User: My target is a Zixibacteria [ribosomal protein bS18]-alanine N-acetyltransferase: MPDLVEKLTIKNMQPEDVDEVVAIEKQSFSDPWSKENFLAELDLPFSWVWVAKIKNQLTGYCCCWEIEGELQIANLAVHPKFRNQELGRKILQEILNRACQRKVKKVTLEVRESNQFGLKLYYAFGFTEIGRRKRYYQKPVEDGLILAKILE

My starting binder is a nanobody: QVQLVESGGGLAQAGGSLRLSCAASGRTLIAYAVAWFRQPPGKEREFVAAGSPGGVQTYYADSVKGRFTISRDNAKNTVYLQMNSLKPEDTAVYYCAAMKFRWSERAENYDYWGQGTQVTVSS

Backbone model:
Amino acid sequence: MPDLVEKLTIKNMQPEDVDEVVAIEKQSFSDPWSKENFLAELDLPFSWVWVAKIKNQLTGYCCCWEIEGELQIANLAVHPKFRNQELGRKILQEILNRACQRKVKKVTLEVRESNQFGLKLYYAFGFTEIGRRKRYYQKPVEDGLILAKILE
Amino acid sequence: QVQLVESGGGLAQAGGSLRLSCAASGRTLIAYAVAWFRQPPGKEREFVAAGSPGGVQTYYADSVKGRFTISRDNAKNTVYLQMNSLKPEDTAVYYCAAMKFRWSERAENYDYWGQGTQVTVSS
């Protein structure tokens, strides 16, 4: 498994990637982003829209919004076949590396309170809970936790 | 930290149109979901429309689909609600609200609120 992670490349998402991204999104979330959502993100100058690939196979993706020295991780997913292989950690590390290079002060995200794997990942990277939004997620209805990491 | 001010309310005839504005100050709305809620006379506040952060996706209550359009102008830090084919049932105080991150139909999830603008639709 370390060999697979060492061959991971992270690059800008292209329009040609979007159908495969949507297929993963639908398998990963009960309230998935649409194809139109992903396509629109490609044109937004404040969005970081990346895919992660191993030998041209799409294994994960993310969308982040950098605005006024803050970064929101709006979407982060790993292909079901590659979960538990540290790919989520690699993608998150790359997000934080670029955030530091761009002098971002604060990174935030929202996560379902039941998402134990996501929470473990984010806490391991030094995120802390800064808030909660009741009945924030749908299908099923669930509270969302707001996590943040201060950089510098 | 975000201040919201609605404008554009007033009196309209059934079948007419109005355009509401929600101007923000303090911070840019780009990272915020912005929603319109309304409170009809003697009733509870209800969801009307929302735009996700960046304005990428829009959502509407069934009662206004096809008649109302939410939009935004990020350069002016302003969100709009275009209301066409108005009905007497649209009479209400209209509020804009903002929350960072995702959007919600639930008013309690919104952090910032305007003071409201009255819309009255006569038959």

Where does it sit?

Model: Numbering each chain sequentially, without an antibody scheme, CDR1 lies near target Phe46 and Ile67, CDR2 by target Asn37, Ala40 and Trp65, and CDR3 across target Glu70, Gln72 and the stretch from Arg133 to Tyr136. All structures and binding changes here are computed, not measured.

User: Binder Lys100 forms a salt bridge with target Glu70. Is Lys100 to Arg worth it?

Model: Probably, yes. A large gain in binding is predicted. Arginine keeps the bridge, and binder Gln57 gains contact with target Trp33 and hydrogen bonds to Asn37 and Glu41. The broader charged group may seat the binder better. This variant becomes the parent, on which further swaps build.

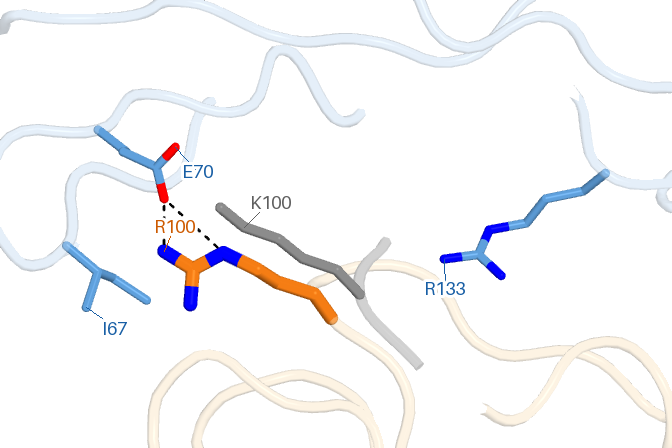
Lys100 to Arg, old side chain gray and new orange, with target Ile67, Glu70 and Arg133 in blue. Here and below, any dashes link polar atoms that lie close in one sampled model; a bond that most other predictions lack is treated as absent in the text.

User: Phe101 touches target Trp65 and Gln72, Arg102 touches Glu110 and Tyr136, Ser104 Tyr136, and Arg106 Arg135. Is binding better or worse with Phe101 to Gln, Arg102 to Ile, Ser104 to Lys and Arg106 to Phe?

Model: Much worse, as modelled. Gln101 hydrogen-bonds to target Tyr136, Ile102 moves to Trp33, Asn37 and Trp65, Lys104 grazes Asp31, and Phe106 meets Gln138. Losing aromatic packing at 101 may matter, but no swap is isolated.

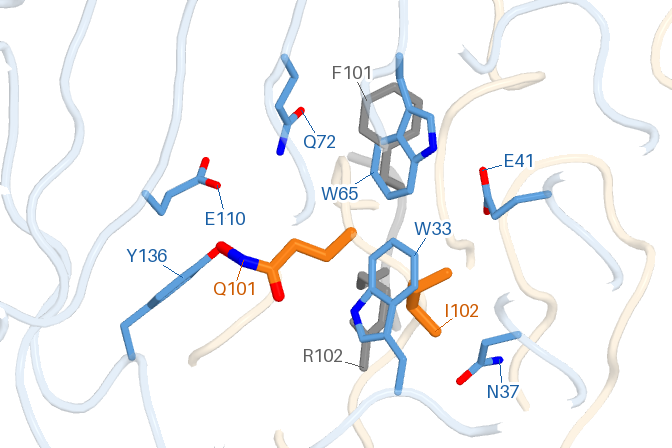
Arg102 to Ile and Phe101 to Gln near target Trp65 and Tyr136, with the old binder laid onto the new pose.

User: Tyr59 hydrogen-bonds to target Asn37, and Asn109's backbone to target Arg133. Do Tyr59 to Gly, Phe101 to Glu, Ser104 to Asp and Asn109 to Asp improve recognition?

Model: No, predicted recognition worsens sharply, and the binder cannot be placed reliably. Added acids may suit a site already carrying glutamates poorly, though there are no dependable contacts to check.

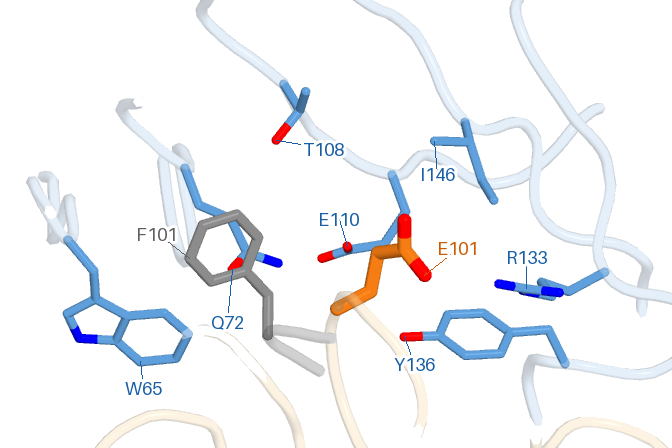
Phe101 to Glu, with target Trp65, Gln72 and Glu110.

User: Asn109 to His alone, at that backbone bond to target Arg133: good idea or bad?

Model: Bad idea; predicted binding drops steeply. Histidine keeps the bond, adds one to target Lys134's backbone and rests against Tyr136. But binder Pro53 loses target Phe46, and binder Gln57 loses Trp33 and its Asn37 bond. Those CDR2 losses may outweigh the local gains.

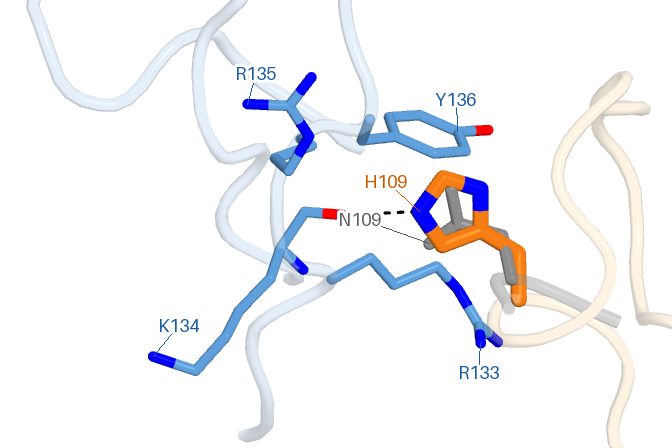
Asn109 to His, with target Arg133, Lys134 and Tyr136.

User: Met99 lies against target Arg133, and Ser104 against target Tyr136. Should Met99 to Ile with Ser104 to Ala leave binding intact, or change it?

Model: Change it for the better, by prediction, making this the parent. The new residues keep those partners, although binder Arg102 loses its hydrogen bond to target Tyr136. Stiffer isoleucine or less polar alanine might fit more comfortably; their effects aren't separated.

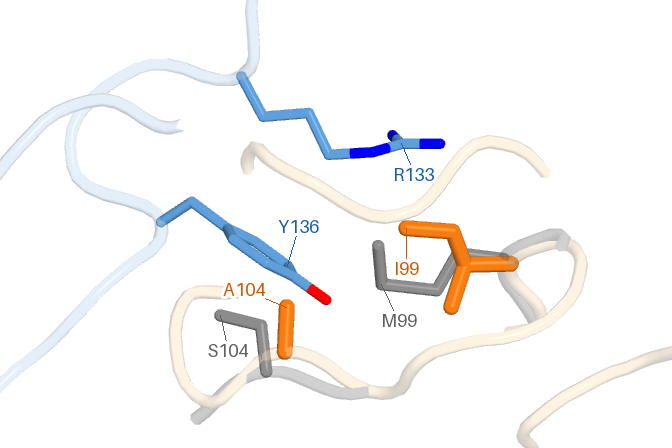
Met99 to Ile and Ser104 to Ala, with target Arg133 and Tyr136.

User: Ile99 now leans on target Arg133. Is Ile99 to Leu an improvement?

Model: No, it's a large predicted step backward. Leucine only brushes target Arg133 and Tyr136, and binder Pro53 and Gln57 lose contacts. Since leucine and isoleucine are isomers, shape probably matters here beyond hydrophobicity.

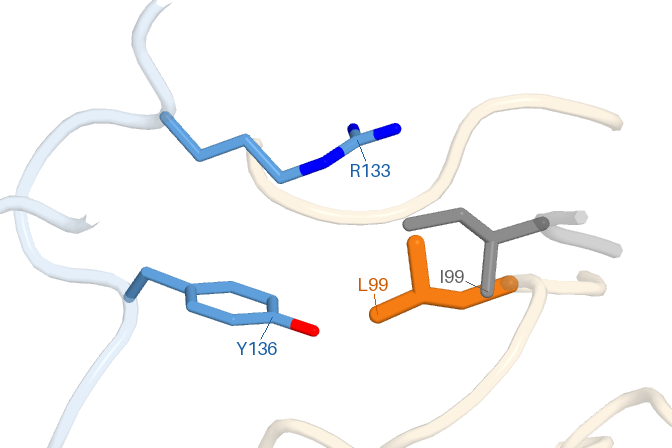
Ile99 to Leu, with target Arg133 and Tyr136.

User: Pro53 touches target Phe46 and Trp65, Phe101 touches Trp65, Glu70 and Gln72, and Arg106 Arg135; binder Glu108 has no steady partner. Are Pro53 to Tyr, Phe101 to Leu, Arg106 to Ser and Glu108 to Asp worth it?

Model: Probably not; binding is predicted to fall heavily. Tyr53 keeps only target Trp65, Leu101 shifts toward Glu110, Arg133 and Tyr136, Ser106 skims Arg135, and Asp108 stays free. CDR2 loses its hydrogen bonds to target Asn37 and Glu41, a plausible contributor.

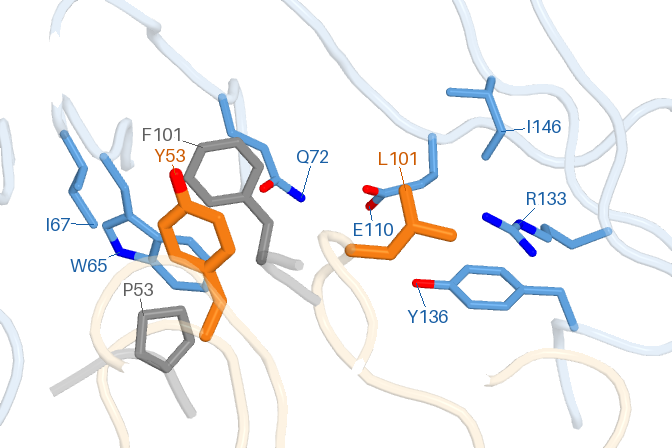
Phe101 to Leu and Pro53 to Tyr, with target Trp65, Glu110 and Tyr136.

User: Val56 rests on target Ala40 and Leu44, Thr58 grazes Asn37, Arg102 touches Trp65, and Asn109 bonds to Lys134's backbone. Better or worse with Val56 to Gly, Thr58 to Ile, Arg102 to Met and Asn109 to His?

Model: Better, as computed, and this becomes the parent. Gly56 and Ile58 make only faint contact. Met102 spreads over target Trp65, Gln72, Ala74 and Glu110, where a flexible, uncharged chain may fit well. His109 keeps the bond and lies along target Arg133, Lys134 and Tyr136. Histidine hurt alone earlier, so either context matters or the other swaps compensate.

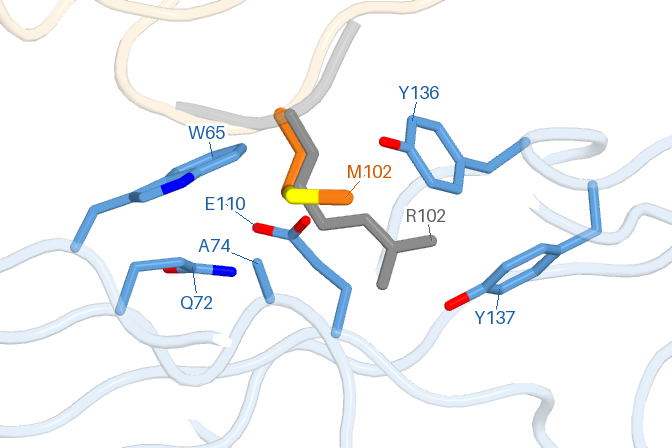
Arg102 to Met, with target Trp65, Gln72, Ala74 and Glu110.

User: Ala31 touches target Ile67, and Arg106 still meets target Arg135. Do Ala31 to Gly, Gly56 to Phe, Arg106 to Thr and His109 to Asn improve recognition?

Model: No, modelled recognition is far poorer. Gly31 nearly leaves target Ile67, Asn109 loses Tyr136, and binder Met102 loses Gln72. Phe56 reaches target Ala40 and Leu44, and Thr106 bonds to Lys134's backbone, apparently without making up for the lost packing.

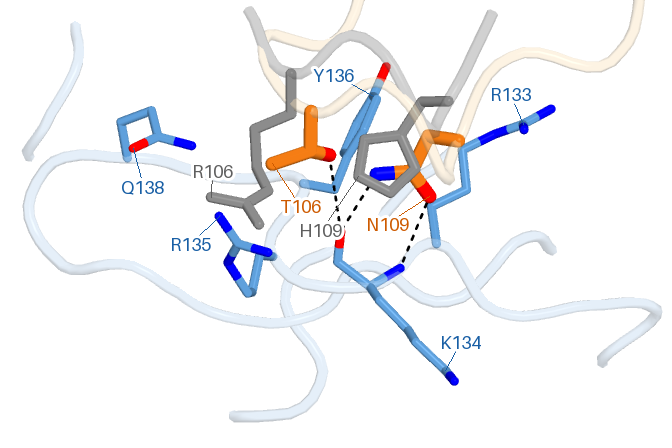
His109 to Asn and Arg106 to Thr, with target Lys134, Arg135 and Tyr136.

User: Arg106 sits against target Arg135, a like charge. Arg106 to Tyr: good idea or bad?

Model: Bad idea; expected affinity drops greatly. Tyrosine hardly reaches target Arg135 and Gln138. Arginines can stack despite their charge, so that packing may be worth more than relief from repulsion.

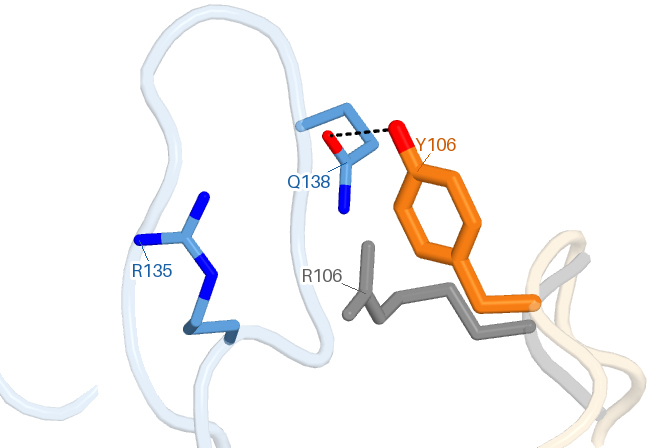
Arg106 to Tyr, with target Arg135 and Gln138.

User: Pro53 nestles against target Phe46 and Trp65. Would Pro53 to Trp leave binding intact?

Model: It changes predicted binding much for the worse. Tryptophan keeps only target Phe46. Despite new contacts elsewhere, binder Gln57 and Tyr59 lose their hydrogen bonds to the target helix, suggesting the bulky ring displaces CDR2.

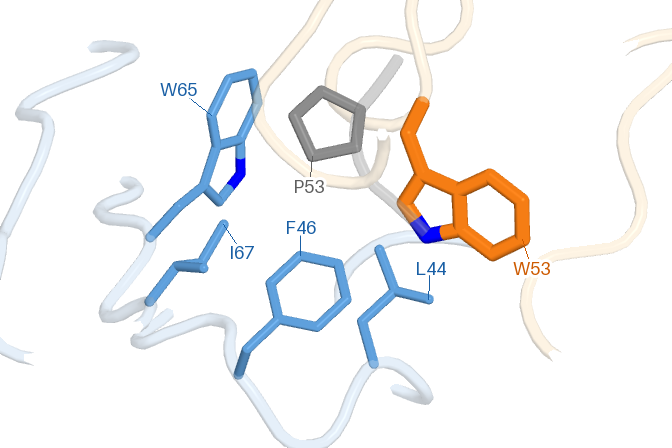
Pro53 to Trp, with target Phe46 and Trp65.

User: Gly54 just skims target Leu44 and Phe46. Is Gly54 to Met an improvement?

Model: No, a big step backward is predicted. Methionine settles on target Phe46, while binder Pro53 loses that contact and binder Tyr59 its Asn37 bond. The new side chain may compete with its neighbor.

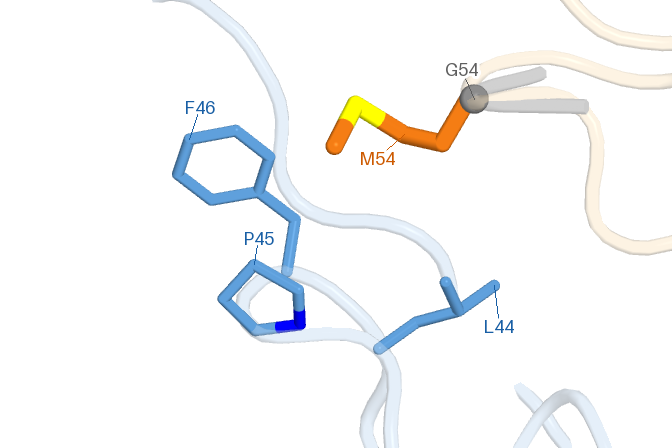
Gly54 to Met, with target Leu44, Pro45 and Phe46.

User: Gly56 grazes target Ala40 and Leu44, and Arg106 rests on Arg135. Is Gly56 to Met with Arg106 to Asp worth it?

Model: Probably not; predicted binding falls sharply and the pose shifts. Met56 only brushes target Asn37 and Glu41, and Asp106 finds no steady partner despite its complementary charge. Binder Met102 gains contacts, but losses at binder Pro53 and Gln57 may cost more.

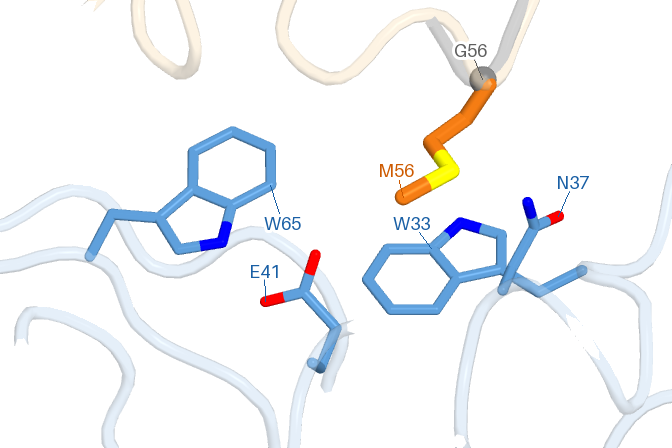
Gly56 to Met near target Asn37 and Glu41, with the old binder laid onto the new pose.

User: Thr28 lightly touches target Glu68, and Arg100 bridges to target Glu70. Better or worse with Thr28 to Arg and Arg100 to Gln?

Model: Far worse, by prediction. Arg28 gains a salt bridge to target Glu68, but neutral Gln100 cannot keep the one to Glu70, and binder Phe101 and Met102 lose some packing. A bridge elsewhere seems no substitute.

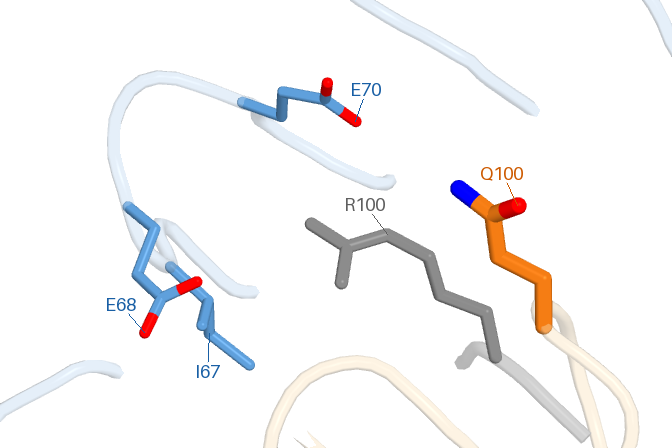
Arg100 to Gln, with target Ile67, Glu68 and Glu70.

User: Given Gly56's faint contact with target Ala40 and Leu44, does Gly56 to Tyr alone improve recognition?

Model: No, computed recognition worsens greatly. Tyrosine lies against those residues, but binder Pro53 loses target Phe46, Gln57 its Glu41 bond, and Tyr59 its Asn37 bond. Filling this space may pry CDR2 away.

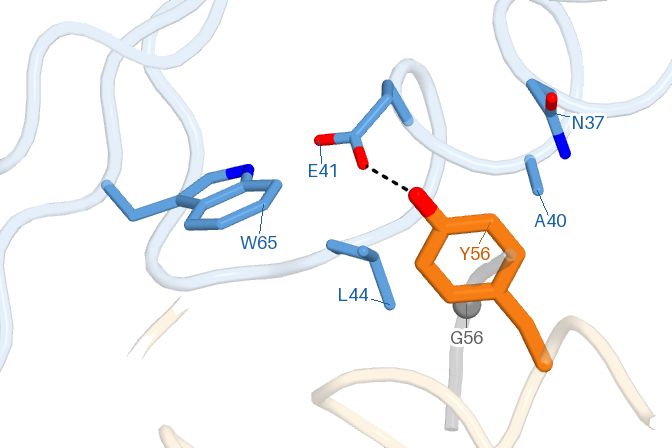
Gly56 to Tyr, with target Asn37, Ala40, Glu41 and Leu44.

User: Gly54 to Val, where glycine skims target Leu44 and Phe46: good idea or bad?

Model: Bad idea; predicted binding drops steeply. Valine contacts them more fully, but binder Pro53 loses target Phe46 and binder Gln57 loses its hydrogen bonds. As with methionine, the loop may need glycine's small size or backbone freedom.

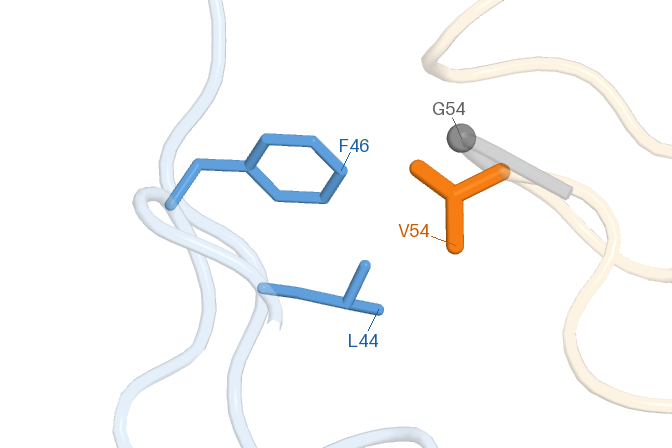
Gly54 to Val, with target Leu44 and Phe46.

User: Which design comes out best, and what does this target want?

Model: The best carries Val56 to Gly, Thr58 to Ile, Met99 to Ile, Lys100 to Arg, Arg102 to Met, Ser104 to Ala and Asn109 to His. Its interface is confidently modelled, and it is predicted to bind far better than the start: QVQLVESGGGLAQAGGSLRLSCAASGRTLIAYAVAWFRQPPGKEREFVAAGSPGGGQIYYADSVKGRFTISRDNAKNTVYLQMNSLKPEDTAVYYCAAIRFMWAERAEHYDYWGQGTQVTVSS

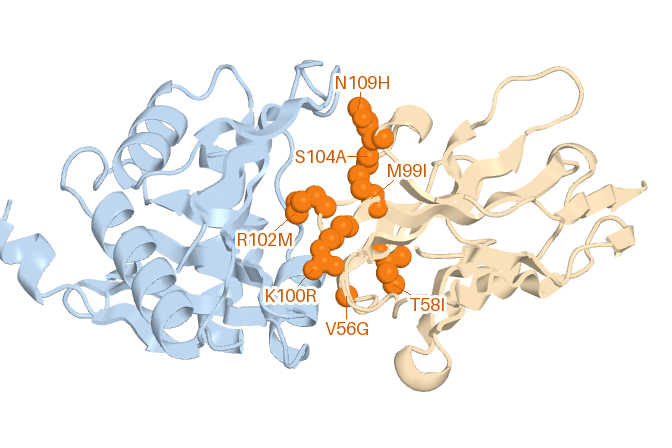
The final complex, target pale blue and binder pale orange, with side chains that differ from the start as orange spheres.

In CDR3, the predictions favor Arg100 bridging to target Glu70, beta-branched Ile99 against Arg133, and Arg106 beside Arg135. With support only from combined swaps, they also favor aromatic Phe101 and flexible Met102 over target Trp65 and Gln72, and small Ala104 on Tyr136. The evidence for binder His109 is mixed.

In CDR2, they favor compact Pro53 against target Phe46 and Trp65, glycines at 54 and 56, and polar Gln57 and Tyr59 hydrogen-bonding to the helix bearing target Asn37 and Glu41. They disfavor added bulk at binder positions 53, 54 and 56, and gaining a local contact at the expense of those hydrogen bonds.